# Reading an antibody interface on a DUF503 protein

The starting design is an antibody Fv, a heavy-chain and a light-chain variable domain, that sits against a mostly helical face of a DUF503 domain-containing protein from a Gammaproteobacteria bacterium. Every structure and every effect on binding here comes from computation, not experiment.

Target sequence: MNTEELDQRREGARLIMDRCRRLARKFDVALKSVEWKENLEDEHSVFTLVVNIESDSAEIQLAESELRAYCAGKTTQGTDAKLESALNKRY

Starting design: VH: EVQLLESGGGLVQPGGSLRLSCAASGLTFSHYYMTWVRQAPGKGLEWVSGIEPLGGYIYYADSVKGRFTISRDNSKNTLYLQMNSLRAEDTAVYYCAKEDSLSGSFDYWGQGTLVTVSS VL: DIQMTQSPSSLSASVGDRVTITCRSSQGIRKTLAWYQQKPEKAPQSLIYAASNLQSGVPSRFSGSGSGTDFTLTISNLQPEDFATYYCQQTKSDSSTFGGGTKVEIK

Predicted structure:
């Protein structure tokens, strides 16, 4: 894996976490934390985002290519839908 | 140090057009939601428009929908506001601002650029 | 849109006074509220984020409180540099909105 692809993964991961925080504010969800289960520098085809809400938690799985696509502004609607589902399931 | 610098303001007739720019430095521009806020002379602050880091989601105040277009060029660290069909009530100082990723508050503001719409 | 109603629209105070400015939202916003200070001919500056957290460099005589729909900015021991206009802002929705402002003037 080259440096450019790893940088895209890191940036996509950061943008996804920020999007989750923004959606939590919008939907009035008491988000405690959002974090990646795996080390983003490790070799994985799938990464797990852990969404911790005051009352519960949810995990969503995102393909490594999905993180890089998010950094490029592509397929973000699908990723955002997973984030919304994770935030909404908590009632 | 974070700096935001607006430009492109001036005098324009009703029905005219103007394009504002906001040059950003001292930050990784592509990480942040960016916003335009205006203030009519002697009046309060009015949120105008916002744009997500990658330009996918764009939001407008009802008062400017269909007339104003926000955009960004992350390769130039620059935010834009294209203003068309200008009206006298669009006369204001226009500020660009950076949204804080955690709180959603606007933690850095430019100095503003004056737009005057007058016959 | 979430409407922000700020009161009073203006007030007069003396150096050393304790002043209180209120902000009310048209619907619940939990703690997604910010406060700004604006001096004449200047851009606004962030004072408080998330209802009660002071921005870096803001003196401790400023404090924010509230949650839900009712929020308060308090300035203890008012100083000459605090005579300015103050705005609240809801940061919940994508279409953010400001209160109408409170001008704090010297008595």
């Amino acid at each position: 894996m080259n440096t450019e692809e790893l940088d895209q993964r890191r940036e996509g991961a950061r943008l996804i976490m920020d999007r989750c925080r923004r959606l939590a504010r919008k939907f009035d969800v008491a988000l405690k934390s959002v974090e990646w289960k795996e080390n983003l520098e490790d070799e994985h085809s799938v990464f797990t985002l852990v969404v911790n809400i005051e009352s519960d938690s949810a995990e969503i799985q995102l393909a490594e290519s999905e993180l890089r696509a998010y950094c490029a502004g592509k397929t973000t609607q699908g990723t955002d839908a997973k984030l919304e589902s994770a935030l909404n399931k908590r009632y | 140090e974070v700096q935001l610098l607006e430009s492109g303001g001036g005098l324009v007739q009703p029905g005219g057009s103007l394009r504002l720019s906001c040059a950003a430095s001292g930050l990784t521009f592509s990480h942040y939601y960016m916003t335009w806020v205006r203030q009519a002379p002697g009046k309060g602050l009015e949120w105008v428009s916002g744009i997500e880091p990658l330009g996918g989601y764009i939001y407008y105040a009802d008062s400017v929908k269909g007339r104003f277009t926000i955009s960004r060029d992350n390769s130039k660290n620059t935010l834009y506001l294209q203003m068309n069909s200008l009206r006298a009530e669009d006369t204001a100082v226009y500020y660009c601002a950076k949204e804080d990723s955690l709180s959603g508050s606007f933690d850095y503001w430019g100095q503003g650029t004056l737009v005057t719409v007058s016959s | 849109d979430i409407q922000m109603t700020q009161s009073p629209s203006s007030l007069s105070a003396s150096v050393g006074d304790r002043v209180t400015i209120t902000c009310r939202s048209s619907q619940g916003i939990r703690k997604t509220l910010a406060w700004y200070q604006q001096k004449p001919e200047k851009a606004p500056q962030s004072l408080i984020y998330a209802a009660s957290n002071l921005q870096s460099g803001v003196p401790s005589r400023f404090s924010g409180s509230g949650s839900g729909t009712d929020f308060t900015l308090t300035i203890s021991n008012l100083q000459p540099e605090d005579f300015a206009t103050y705005y609240c802002q809801q940061t919940k929705s994508d279409s953010s909105t400001f209160g109408g402002g409170t001008k704090v003037e010297i008595k």

Residues are numbered sequentially along each chain, not by an antibody scheme.

The target presents a run of positive side chains. Heavy-chain E99 forms salt bridges with target R22 and R25, and light-chain D94 with target R22 and K26. To one side, heavy-chain P53 and L54 rest against target L15, while heavy-chain Y57 reaches target D80. To the other, light-chain R30 lies against a target loop at D28 and A30.

## The heavy-chain loops and the charged helix

Do heavy-chain Y33→W and E99→I together help or harm binding? Prediction: they harm it.

In the baseline (the best design so far), Y33 in CDR-H1 hydrogen-bonds to target R19 and leans on target R22, while E99 in CDR-H3 pairs with target R22 and R25. The variant cannot be placed reliably. Losing a negative charge among arginines is a plausible cost, but the bulkier tryptophan could also be responsible.

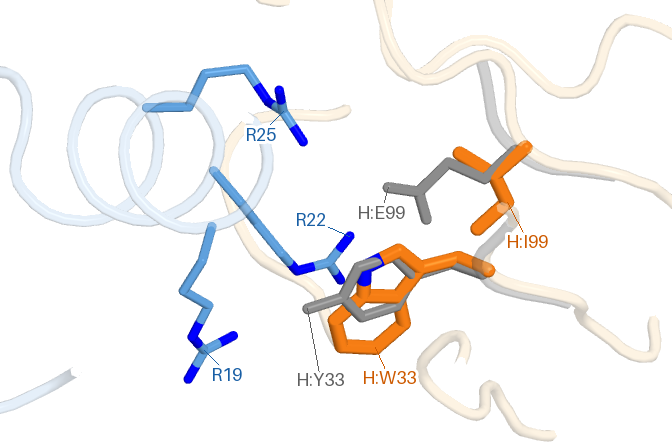
Heavy-chain Y33→W and E99→I laid onto the earlier design's pose, with old side chains gray, new ones orange, and target R19, R22 and R25 blue. Here and below, any dashes link polar atoms that lie close in one sampled model; a bond that most other predictions lack is treated as absent in the text.

What would you expect from heavy-chain L102→E? Prediction: stronger binding, probably.

This CDR-H3 position keeps its backbone hydrogen bond to target R25 but gives up the leucine's packing against target R21. Heavy-chain H31 also stops packing against target E11, as does light-chain D94 against target K26. These contacts don't explain the gain, though glutamate may suit the positive surroundings. L102→E joins the baseline.

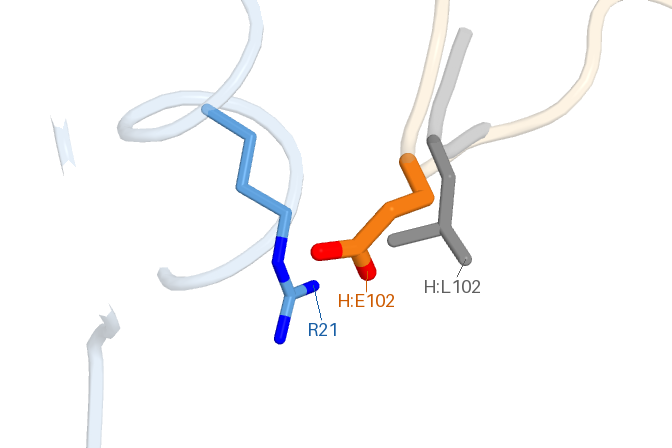
Heavy-chain L102→E beside target R21.

Does heavy-chain P53→I improve binding? Prediction: no, it is a large regression.

P53 in CDR-H2 sits against target L15, and with isoleucine there is no trustworthy pose. Both side chains are nonpolar, so proline's compact ring or its restraint on the loop may be what matters. The proline stays.

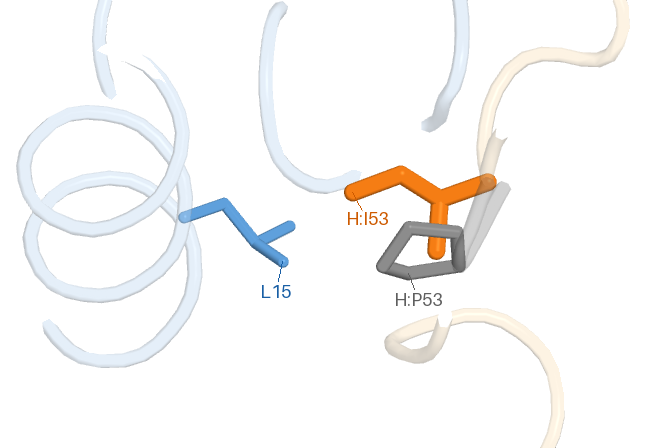
Heavy-chain P53→I beside target L15.

How would you describe the impact of heavy-chain Y57→W with G104→S? Prediction: strongly negative, most likely.

Y57 in CDR-H2 lies along target R19 and hydrogen-bonds to target D80, while G104 in CDR-H3 only grazes target R25. The variant's placement is uncertain. Tryptophan lacks tyrosine's hydroxyl, and serine adds a side chain where there was none, so either could be at fault. Neither is kept.

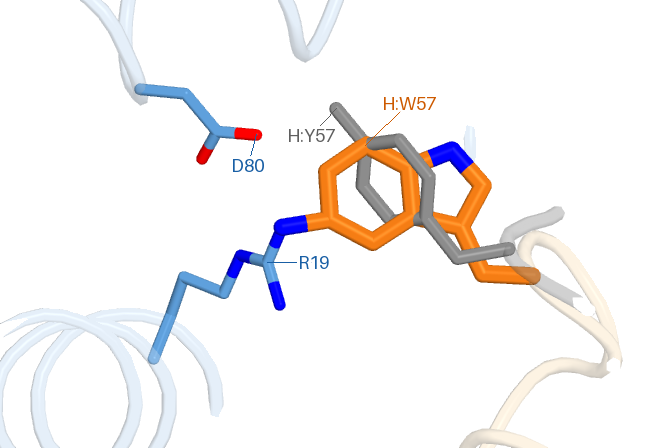
Heavy-chain Y57→W with target R19 and D80.

## Across the heavy-chain and light-chain contacts

Do heavy-chain H31→F and light-chain K92→N help or harm binding? Prediction: they harm it badly.

H31 in CDR-H1 touches and hydrogen-bonds to target R14. K92 in CDR-L3 rests on target K26 and hydrogen-bonds to its backbone. Phenylalanine cannot reproduce histidine's hydrogen bond, and asparagine has less reach than lysine, but without a dependable structure these remain possibilities. The baseline holds.

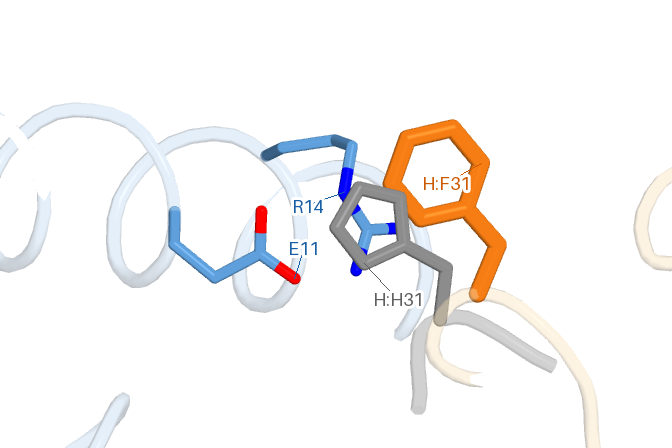
Heavy-chain H31→F with target E11 and R14.

What would you expect from heavy-chain Y57→L with E99→T? Prediction: much weaker binding, likely.

These mutations remove the hydroxyl that meets target D80 and the carboxylate that meets target R22 and R25, and no clear pose emerges. As with E99→I, losing the glutamate accompanies a setback, although neither trial tests it alone. Both mutations are dropped.

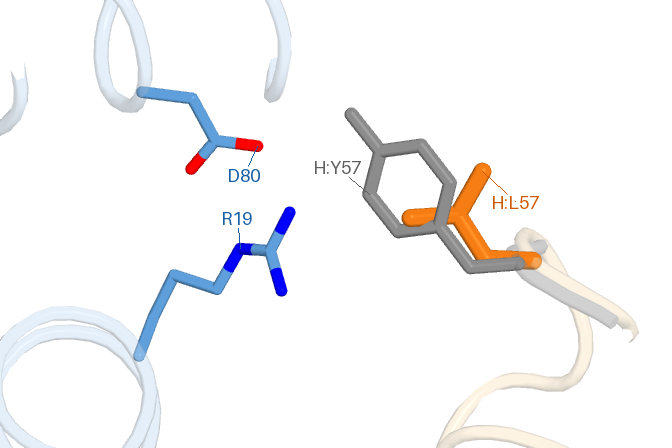
Heavy-chain Y57→L with target R19 and D80.

Is heavy-chain S101→Q with light-chain T91→I an improvement? Prediction: no, a regression.

In CDR-H3, glutamine keeps the hydrogen bond that serine makes to target D18 and adds packing there. In CDR-L3, isoleucine merely rests against target R25, where threonine has a backbone hydrogen bond. Hydrogen bonds also vanish between heavy-chain Y33 and target R19, and between heavy-chain E102 and target R25. The larger side chains may unsettle this polar network, and neither goes forward.

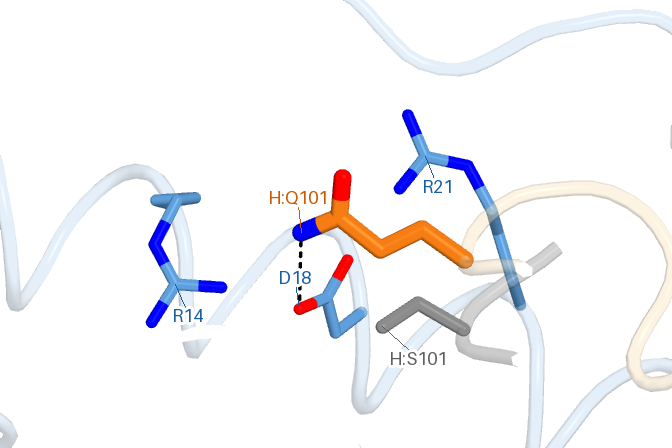
Heavy-chain S101→Q with target R14, D18 and R21.

## The flanks around target D28 and D80

How would you describe the impact of light-chain G28→H? Prediction: negligible, most likely.

This CDR-L1 glycine only brushes target D28, whereas histidine hydrogen-bonds to it. A bond at the rim may do little more than replace one with water. The baseline keeps glycine.

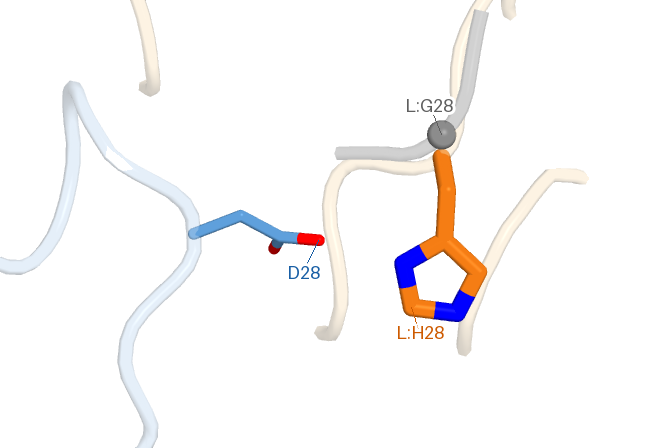
Light-chain G28→H beside target D28.

Does heavy-chain Y57→R help or harm binding? Prediction: it helps.

Arginine preserves the packing against target R19 and turns the hydrogen bond with target D80 into a salt bridge. It also brings a positive charge close to that target arginine, a cost the new pairing apparently outweighs. Y57→R enters the baseline.

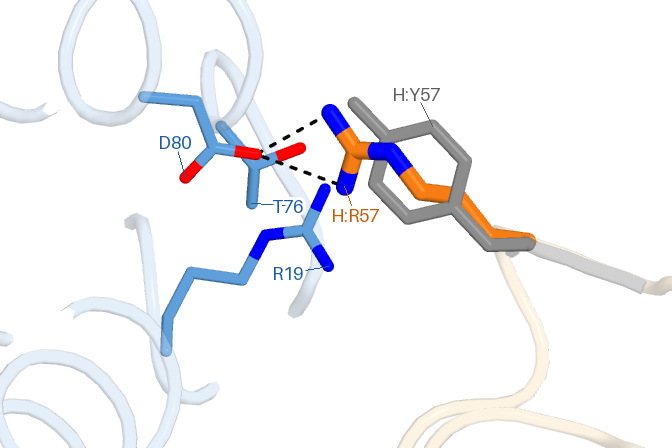
Heavy-chain Y57→R with target R19, T76 and D80.

What would you expect from light-chain G28→E? Prediction: weaker binding, likely.

Like glycine, glutamate makes only glancing contact with target D28, and light-chain K92 loses its hydrogen bond to the backbone of target K26. Since histidine is tolerated here, negative charge near the target's aspartate is a likelier problem than size. Glycine remains.

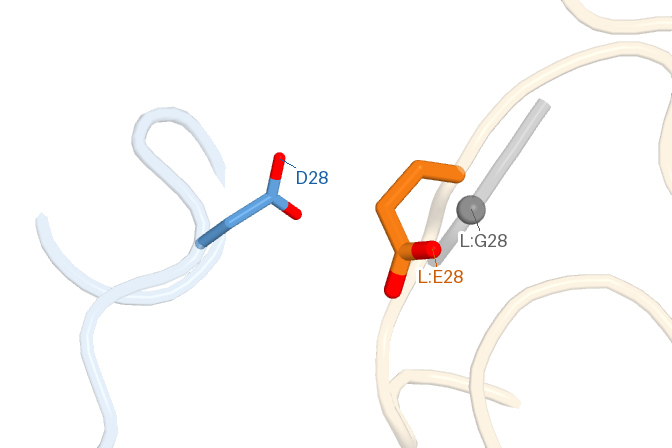
Light-chain G28→E beside target D28.

Does heavy-chain S101→H with light-chain I29→P improve binding? Prediction: no, it is a step back.

Histidine retains serine's contacts with target D18 and R25, and proline, like isoleucine, scarcely reaches target D28. The losses lie elsewhere: light-chain R30 leaves target A30, and hydrogen bonds disappear from heavy-chain Y33 to target R19 and from light-chain K92 to target K26. Proline may reshape CDR-L1, or a larger residue at heavy-chain 101 may shift the fit. The pair is set aside.

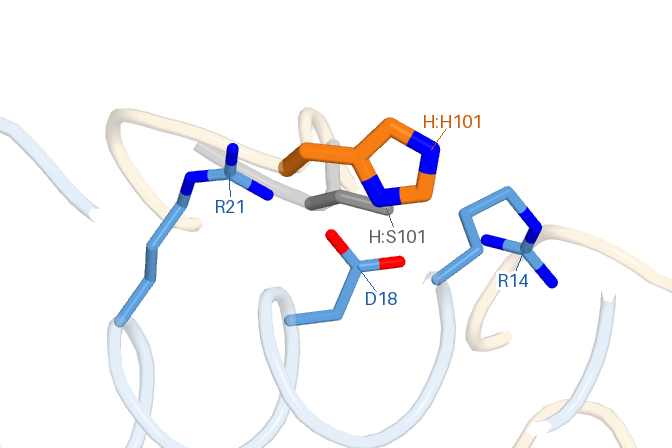
Heavy-chain S101→H with target R14, D18 and R21.

How would you describe the impact of heavy-chain R57→T? Prediction: strongly negative, most likely.

Arginine lies along target R19 and pairs with target D80, while threonine makes no lasting contact with the target. This position seems to need both reach and a suitably placed polar tip, which also fits the tryptophan and leucine trials. Arginine stays.

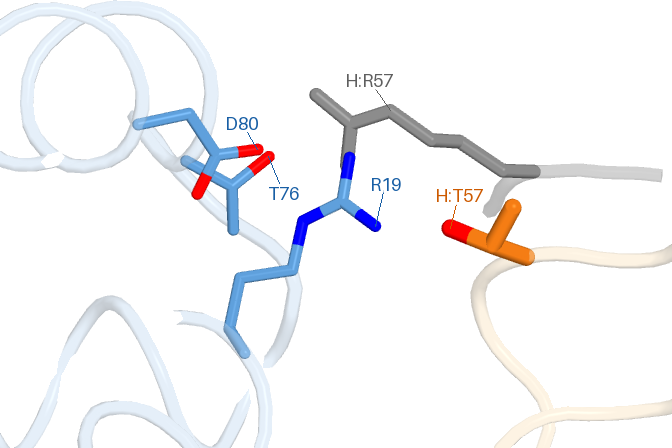
Heavy-chain R57→T with target R19, T76 and D80.

## The helix from target R14 to K26 and its neighbors

Does light-chain D94→N help or harm binding? Prediction: it harms it severely.

D94 in CDR-L3 forms salt bridges with target R22 and K26, and the asparagine variant has no reliable placement. Because asparagine is almost the same size and shape, the missing charge is the natural explanation. The aspartate is retained.

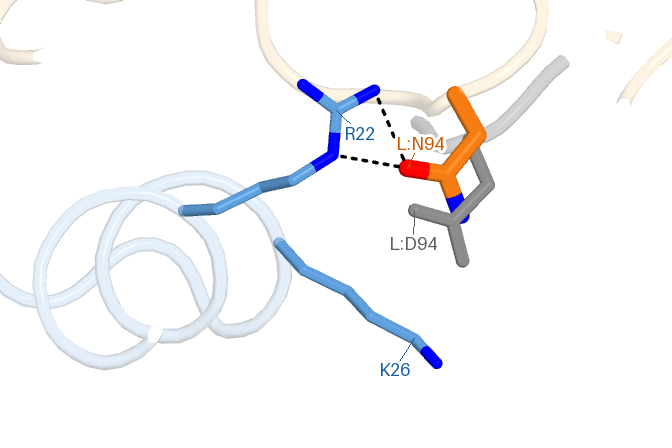
Light-chain D94→N with target R22 and K26.

What would you expect from heavy-chain H31→R with light-chain T32→N? Prediction: stronger binding, probably.

Arginine trades histidine's contacts with target R14 for a salt bridge to target D18, despite sitting near the like charges of target R14 and R21. In CDR-L1, asparagine rests against target R25 just as threonine does. The salt bridge is the more visible change, but neither mutation is tested alone. Both join the baseline.

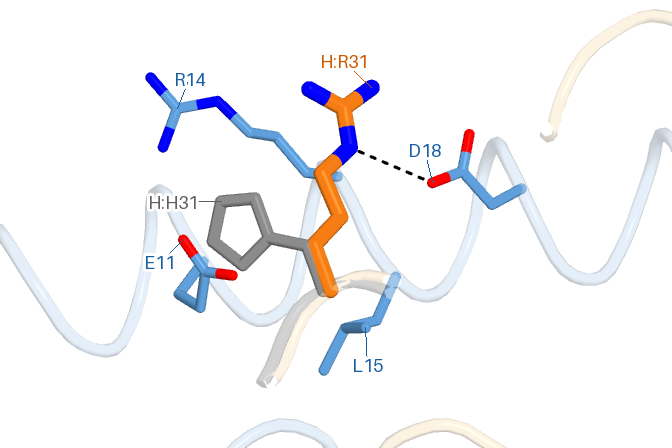
Heavy-chain H31→R with target E11, R14, L15 and D18.

Is heavy-chain Y33→V with G56→N an improvement? Prediction: yes, binding improves.

Valine stays against target R22 but gives up tyrosine's hydrogen bond to target R19. In CDR-H2, asparagine hydrogen-bonds to target T76, where glycine has no stable contact. Elsewhere, heavy-chain E52 gains a salt bridge with target R22, heavy-chain L54 meets target Y70, and light-chain D94 regains its packing against target K26. The interface may be settling more closely, though the credit cannot be divided. Both mutations are kept.

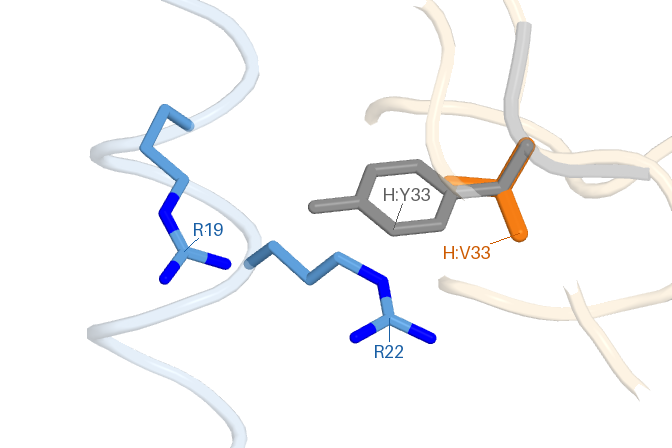
Heavy-chain Y33→V with target R19 and R22.

## The whole interface

The best design carries heavy-chain H31→R, Y33→V, G56→N, Y57→R and L102→E, plus light-chain T32→N. It is predicted to bind far better than the starting design, and its interface is modelled with confidence.

Final design: VH: EVQLLESGGGLVQPGGSLRLSCAASGLTFSRYVMTWVRQAPGKGLEWVSGIEPLGNRIYYADSVKGRFTISRDNSKNTLYLQMNSLRAEDTAVYYCAKEDSESGSFDYWGQGTLVTVSS VL: DIQMTQSPSSLSASVGDRVTITCRSSQGIRKNLAWYQQKPEKAPQSLIYAASNLQSGVPSRFSGSGSGTDFTLTISNLQPEDFATYYCQQTKSDSSTFGGGTKVEIK

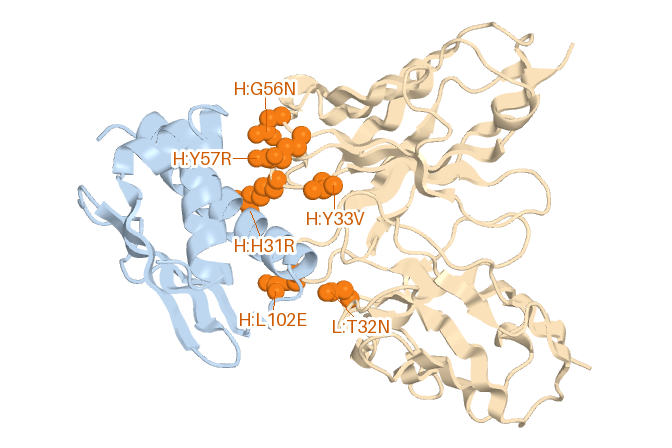
The final complex, with the target pale blue, the binder pale orange, and side chains that differ from the start as orange spheres.

Some contacts shift along the way. Heavy-chain E102 now packs against target R21 and forms a salt bridge with it, while heavy-chain R31 lies against target R14 without its bridge to target D18.

So what does this target want? The predictions favor acidic side chains facing its basic helix: heavy-chain E52, E99 and E102 and light-chain D94 together meet target R19, R21, R22, R25 and K26. Single mutations support the charges at heavy-chain 102 and light-chain 94 most directly. Toward target D80, they favor a long, positive side chain at heavy-chain 57, and over target L15, proline at heavy-chain 53. Heavy-chain V33 with N56, and heavy-chain R31 with light-chain N32, are supported only as pairs.

The predictions argue against neutralizing light-chain D94, shortening heavy-chain 57 to threonine, swapping heavy-chain P53 for isoleucine, or placing an acid at light-chain 28. Paired trials suggest, less firmly, keeping heavy-chain 99 acidic and heavy-chain 101 small, and preserving the hydrogen bonds around target R25 and K26.